Editing an antibody against ribosomal protein uS7c

An aspartate, one helical turn from a pair of lysines, stood out as an acidic spot on a largely basic target: the small ribosomal subunit protein uS7c (rps7) of Euglena longa.

Target sequence: MSTRKLQKRKILPNDSIYNSLLVSQTINKILSKGKKNIARYIFYKSMQNIEKIKNENPLDIFKKAVDNATPSIELRTQKRKKGQISKISIKTKLERRNKIALKFIINSAKKRSEKNIIQKLQGEILDAYNNTGAAVQKKEEIEKSKSPVNNNKKFISKNKKSKNKKQKKRLKRKKNIY

Starting antibody Fv: VH: QITLKESGPTLVKPTQTLTLTCTVSGFSLSSYYVHWIRQPPGKALEWLGVIYYSGSTDYNAAFMSRLTITKDNSKNQVVLTMNNMDPVDTATYYCARDYYDLRGYYFDYWGQGTLVTVSS VL: DIQMTQSPSSLSASVGDRVTITCKASQDISNYVAWYQQKPGKAPKLLIYAASSLQSGVPDRFSGSGYGTDFTFTISSLQPEDIATYFCQQYDNLPWTFGQGTKLEIK

In silico complex, binder last:
């Protein structure tokens, strides 16, 4: 997306190699603020290595990996103390769900046994691309926790004007909303 | 050059199953979502469903019991199957590409559409 | 389902006029609105996304605004080639839903 068309304050520019907002967001999440050059090197080298291993465009591999690690249900909310239980409306936008997937991929990569972070990240991306690995497992755990038969119930106030609760249940049933 | 094209029968009898194929070019089905949307004559567009990068799907609940979307990345094809067609299902059927960049679920490229008539 | 109510259903204006079309959502959808142009016998064409962002290649006489439930689409100076039906679409929650359309005619 061209930054010319967006409000300046909140708009993260696309990355310079793939021209992708997803890539820019990923680079920002790899390391602490202020280490951006190192984070770019780590990500781009991982993608270069993936390209050498696979017979596909590495951006396409990364997009599929992120999608596989993206939960169909978005987190919400909190509750107040005694008295009123209020909840917030949780948006099911792809943008927010992809941020969750990026967190899963990066955090899971850091826990891998490969010798350096570049190999850890490429390994986790390739696993998620194949719909396996720790990031995908975390996504599956979130989706399982929303099942009525799972004993894991979210204490959710009856929708105080929020309809996301019904939508989440329908999403779990094969993302079947209505 | 990005293109989508719907193909399949233009006439279906009531109770029959409709199968439409969307053939895409200029982008990878590994990288973009493809949606099916229909427009009954003189009426608003109706979203039917989407197939994601992974092959998982979401369907409009109003059609979910009759609707299946599948894809074949190697053939650049997305297939809509809709069972138990009824004259009210007469519409122009479109496939459309979801815009990639994280803002999702609006459609930057559409096929030309195919009119499917369900004769009574 | 989120209902998108569009007005007017039809509109007649002269070349050079400012044209305004509105869409009202049945619930808060923040800025997750797109606007499309559909000419007779053709597929819709995306004009505006995120309520106010202009799609690449679309003339700047088209614009959009709004947040929450009330959205406006504007053609600042109507041209002959703008004869079409215009639709809004929400993409905040499934199923994605569309306004019924505004037919725009030129006098």

All structures and binding changes described here were computed from models, and none was measured. Numbering runs sequentially along each chain, not by an antibody scheme. Each trial edited the baseline, the best design up to that point. The starting antibody could not be placed reliably on the target.

1. Heavy L102F + light W96Y put a ring into CDR-H3 and shrank one in CDR-L3. Neither old residue had contacts that could be assigned. Predicted binding by the variant resembled that of the baseline and was just as poor. The antibody still had no dependable placement, and both edits were dropped.

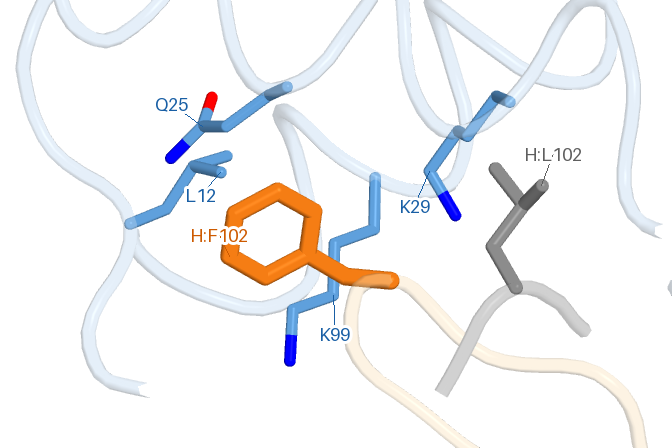
Heavy L102F near target L12, Q25, K29 and K99, with the old binder overlaid on the new pose, the old side chain gray, the new one orange and target residues blue. In every panel, a dashed line is a polar contact in that particular model; some don't hold up in repeat predictions, and the text doesn't count them.

2. Light A50Y + light W96Y placed tyrosines in CDR-L2 and CDR-L3, at positions with no known partners. In terms of binding, the pair was predicted to leave the antibody on par with the poor baseline. Tyrosine can both pack and hydrogen bond, but no convincing interface formed.

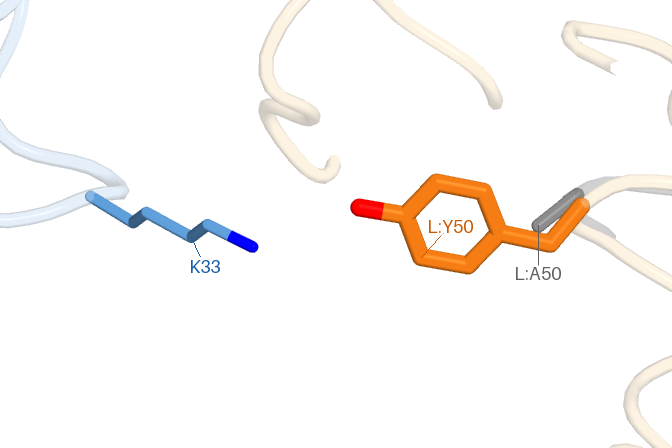
Light A50Y in overlay, with target K33.

3. Heavy R103Y + light W96Y removed a positive charge from CDR-H3 alongside the same CDR-L3 edit, again with no established contacts to lose. Here the edits kept predicted binding steady at its low level. The antibody's position remained uncertain, and the starting design stayed the baseline.

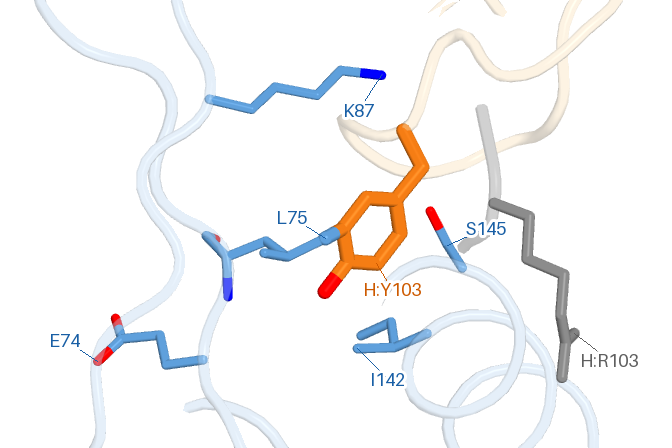
Heavy R103Y in overlay, with target E74, L75, K87, I142 and S145.

4. Light P95S replaced a CDR-L3 proline that had no assignable contacts. Modelled binding by the variant was as weak as that of the baseline. Serine allows more backbone freedom, but no settled complex emerged and the proline stayed.

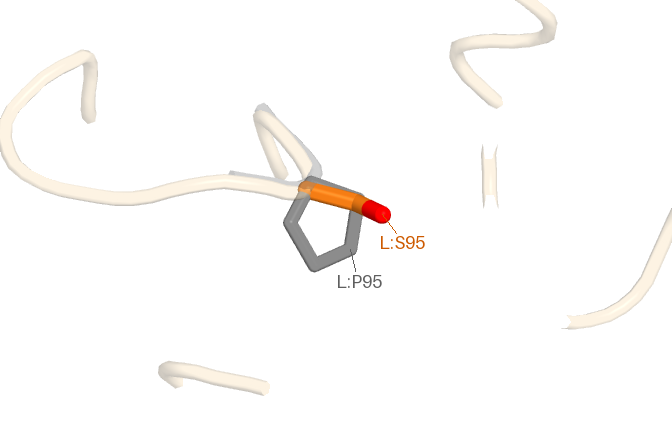
Light P95S in overlay, with no target residue near enough to draw.

5. Heavy S56R + heavy L102F + heavy F107M + light L94F + light W96Y changed CDR-H2, CDR-H3 and CDR-L3, none of which had defined contacts. In terms of binding the target, the combination was predicted to make the antibody far superior to the baseline. Heavy F102 nestled against target L21, L22, Q25, E95, N98, K99 and L102, where leucines and the carbon stems of polar side chains plausibly suited a large nonpolar ring. Light F94 grazed target L94, heavy R56 lay near the like charge of target K139, and heavy M107 and light Y96 made no lasting contact. No single edit could take the credit, especially as heavy L102F + light W96Y had not sufficed in trial 1. All five were carried forward.

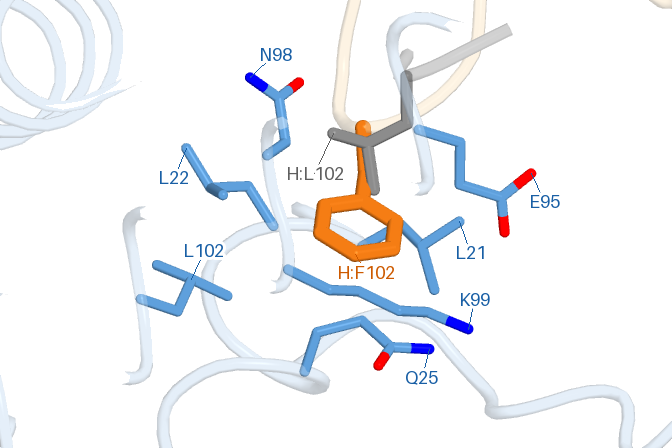
Heavy L102F among target L21, L22, Q25, E95, N98, K99 and L102.

6. Heavy S31Y + heavy Y52R + heavy Y53D altered CDR-H1 and CDR-H2. Heavy S31 had hydrogen bonded to target D60, and heavy Y52 had rested on target D67 and L94. Heavy Y53 had lain against target K63 and D67, with a backbone hydrogen bond to the latter. Here the edits lowered predicted binding sharply and were discarded. The antibody lost its defined placement, possibly because charged side chains could not replace the two rings' packing, though this trial could not apportion the blame.

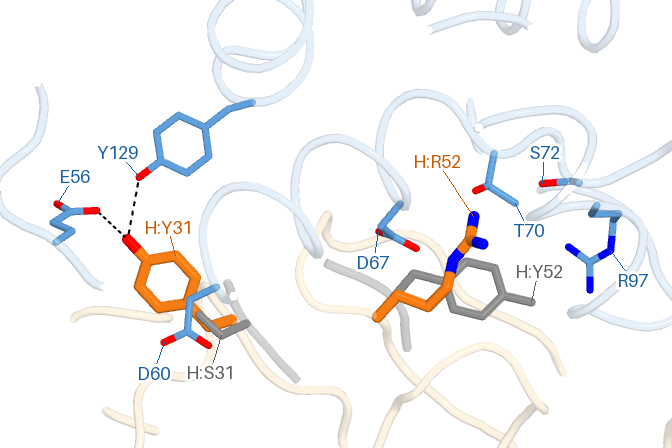
Heavy Y52R + heavy S31Y in overlay, with target E56, D60, D67, T70, S72, R97 and Y129.

7. Heavy Y106G + heavy Y109V + light N93E removed two CDR-H3 rings that had no stable target contact and replaced an asparagine resting on target K93. Predicted binding by the variant far surpassed that of the baseline. Heavy G106 and V109 stayed out of regular contact, and light E93 only brushed target K91, K93 and L94. The antibody shifted, however: heavy D101 gained packing and a salt bridge with target K63, and heavy R56 hydrogen bonded to the backbone of target D67, while heavy Y100 lost its packing against target N98. The smaller side chains may have let CDR-H3 settle differently, but no edit was tested alone. All three entered the baseline.

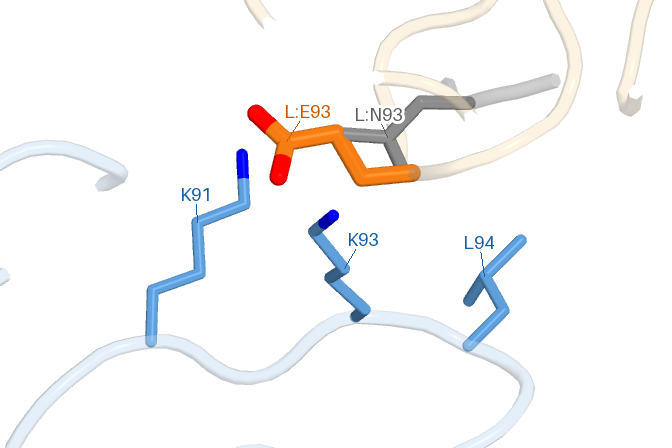
Light N93E beside target K91, K93 and L94.

8. Heavy R56N replaced an arginine that had hydrogen bonded to the backbones of target D67 and T70 and formed a salt bridge with target E143, close to positive target K139. In terms of binding, the edit was expected to leave the antibody on par with the baseline. The asparagine skimmed target D67, N68, K139, S157 and N159. Among other changes, heavy D58 paired with target K91 and heavy Y33 met target L94, while light D92 lost packing against target K93. New contacts and relief from repulsion may have offset the lost bonds. The edit was not kept.

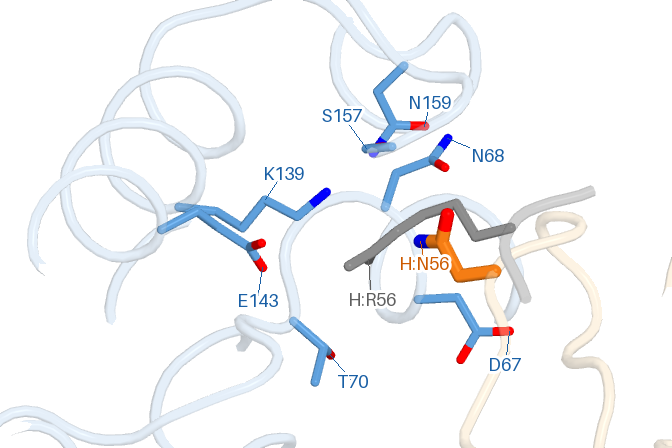
Heavy R56N with target D67, N68, T70, K139, E143, S157 and N159.

9. Heavy R56N + light E93N removed the same arginine bonds and reverted the glutamate that had brushed target K91, K93 and L94. Here the pair kept computed binding roughly steady. In a shifted pose, light N93 leaned on target K93, heavy N56 made only glancing contacts, and heavy D58 again paired with target K91. Gains and losses apparently balanced, and the baseline stood.

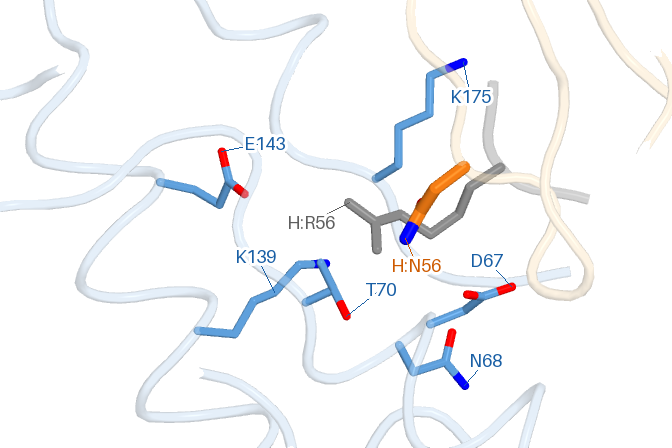
Heavy R56N with target D67, N68, T70, K139, E143 and K175.

10. Heavy R56N + light A50K + light E93N repeated those edits and added one at a CDR-L2 alanine with no regular target partner. Predicted binding by the variant slightly surpassed that of the baseline. Heavy N56 grazed target D67 and K139, and light N93 rested on target K93. Heavy Y33, S54 and D58 gained contacts with target L94, N68 and K91, respectively, while light Y32 lost its hydrogen bond to target E95. Only light K50 distinguished this variant from trial 9, yet it made no persistent contact that explained the small gain. All three edits were carried forward.

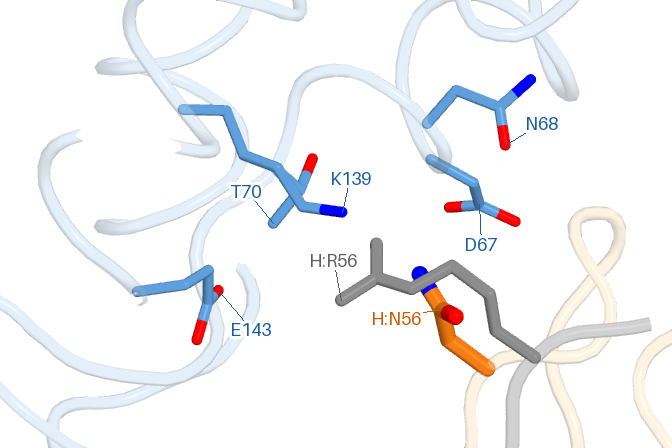
Heavy R56N with target D67, N68, T70, K139 and E143.

11. Heavy G55D added a negative charge at a CDR-H2 glycine that had not engaged the target. In terms of modelled binding, the edit left the antibody level with the baseline. The aspartate found no stable partner either, which probably explained its lack of effect, and it was dropped.

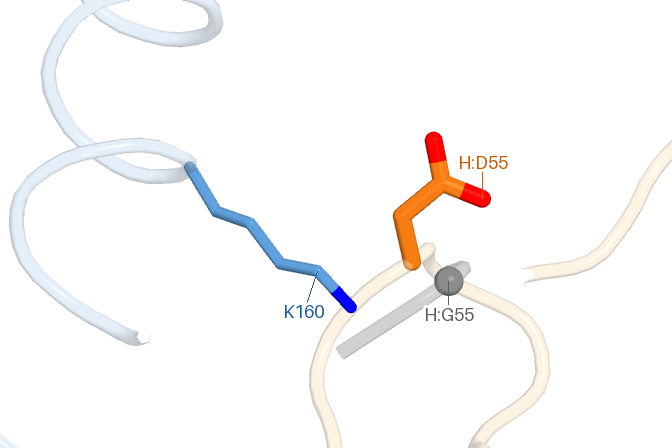
Heavy G55D in overlay, with target K160.

12. Heavy Y53D replaced the tyrosine lying against target K63, K64 and D67, with its backbone hydrogen bond to D67. Here the edit greatly lowered predicted binding and was rejected. No reliable complex remained, so this edit alone could cause a loss like that in trial 6. Although the nearby lysines might seem to invite an acid, the ring's broad packing surface probably mattered more.

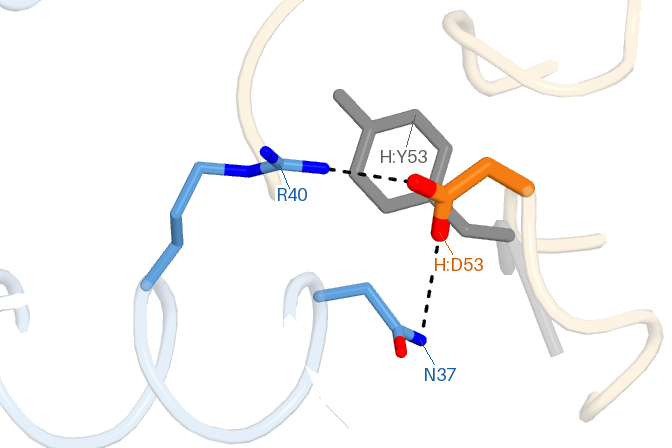
Heavy Y53D in overlay, with target N37 and R40.

13. Heavy G55D + heavy N56R + light K50A changed two residues without lasting contacts and the asparagine that had grazed target D67 and K139. Predicted binding by the variant resembled that of the baseline. Heavy R56 regained its bonds to target D67, T70 and E143, along with its proximity to target K139, while heavy D55 and light A50 stayed unengaged. Light Y32 recovered its bond to target E95, but heavy Y33 and S54 lost packing. This again looked like an even trade, and the baseline was retained.

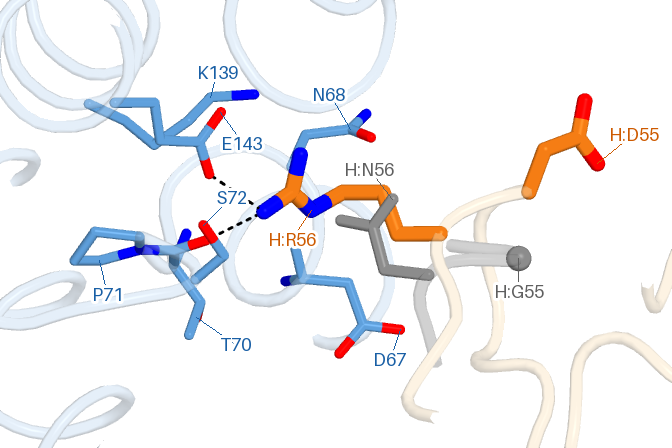
Heavy N56R + heavy G55D with target D67, N68, T70, P71, S72, K139 and E143.

14. Heavy Y33H put a smaller ring in place of a CDR-H1 tyrosine that had hydrogen bonded to target D67 and pressed against target D67 and L94. In terms of binding, the edit was predicted to make the antibody far inferior to the baseline. The variant could not be placed with confidence, perhaps because histidine lacked the reach to supply both the bond and the packing. The tyrosine stayed.

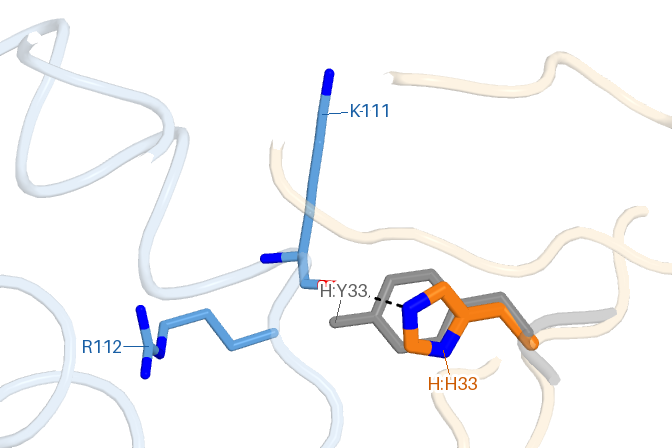
Heavy Y33H in overlay, with target K111 and R112.

The best design came from trial 10 and was predicted to bind far better than the start. It carried heavy S56N + L102F + Y106G + F107M + Y109V and light A50K + L94F + W96Y.

Final design: VH: QITLKESGPTLVKPTQTLTLTCTVSGFSLSSYYVHWIRQPPGKALEWLGVIYYSGNTDYNAAFMSRLTITKDNSKNQVVLTMNNMDPVDTATYYCARDYYDFRGYGMDVWGQGTLVTVSS VL: DIQMTQSPSSLSASVGDRVTITCKASQDISNYVAWYQQKPGKAPKLLIYKASSLQSGVPDRFSGSGYGTDFTFTISSLQPEDIATYFCQQYDNFPYTFGQGTKLEIK

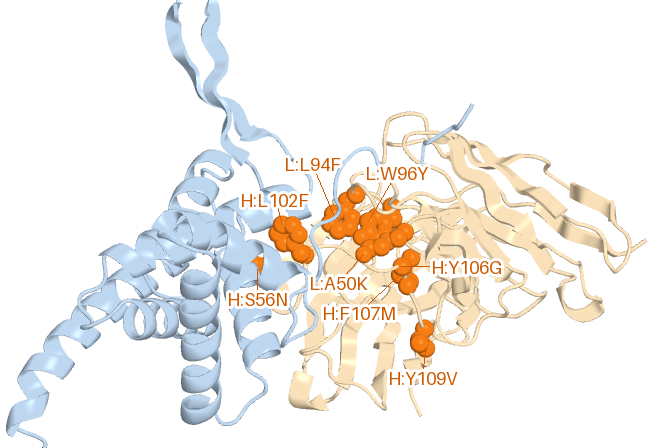
The whole final complex, with the target pale blue, the binder pale orange and side chains that differ from the start as orange spheres.

The predictions favored a CDR-H3 with an aromatic residue, heavy F102, against the helical patch around target L21, L22 and N98. Polar contacts flanked it: heavy D101 hydrogen bonded to target S20 and the adjoining backbone, heavy Y99 and Y100 to target K63, and heavy R103 formed a salt bridge with target E95. Around target D67, the models favored tyrosines at heavy 33, 52 and 53, with single edits supporting 33 and 53. Acids suited positions with definite partners, heavy D58 facing target K91 and R97 and light D92 facing target K93, while light F94 added nonpolar packing against target L94.

Smaller residues at heavy 106 and 109 accompanied a large predicted gain without steady contacts of their own, and heavy 56 accepted either arginine or asparagine. The predictions gave no reward for an unpartnered acid at heavy 55, and argued most strongly against histidine at heavy 33 or aspartate at heavy 53.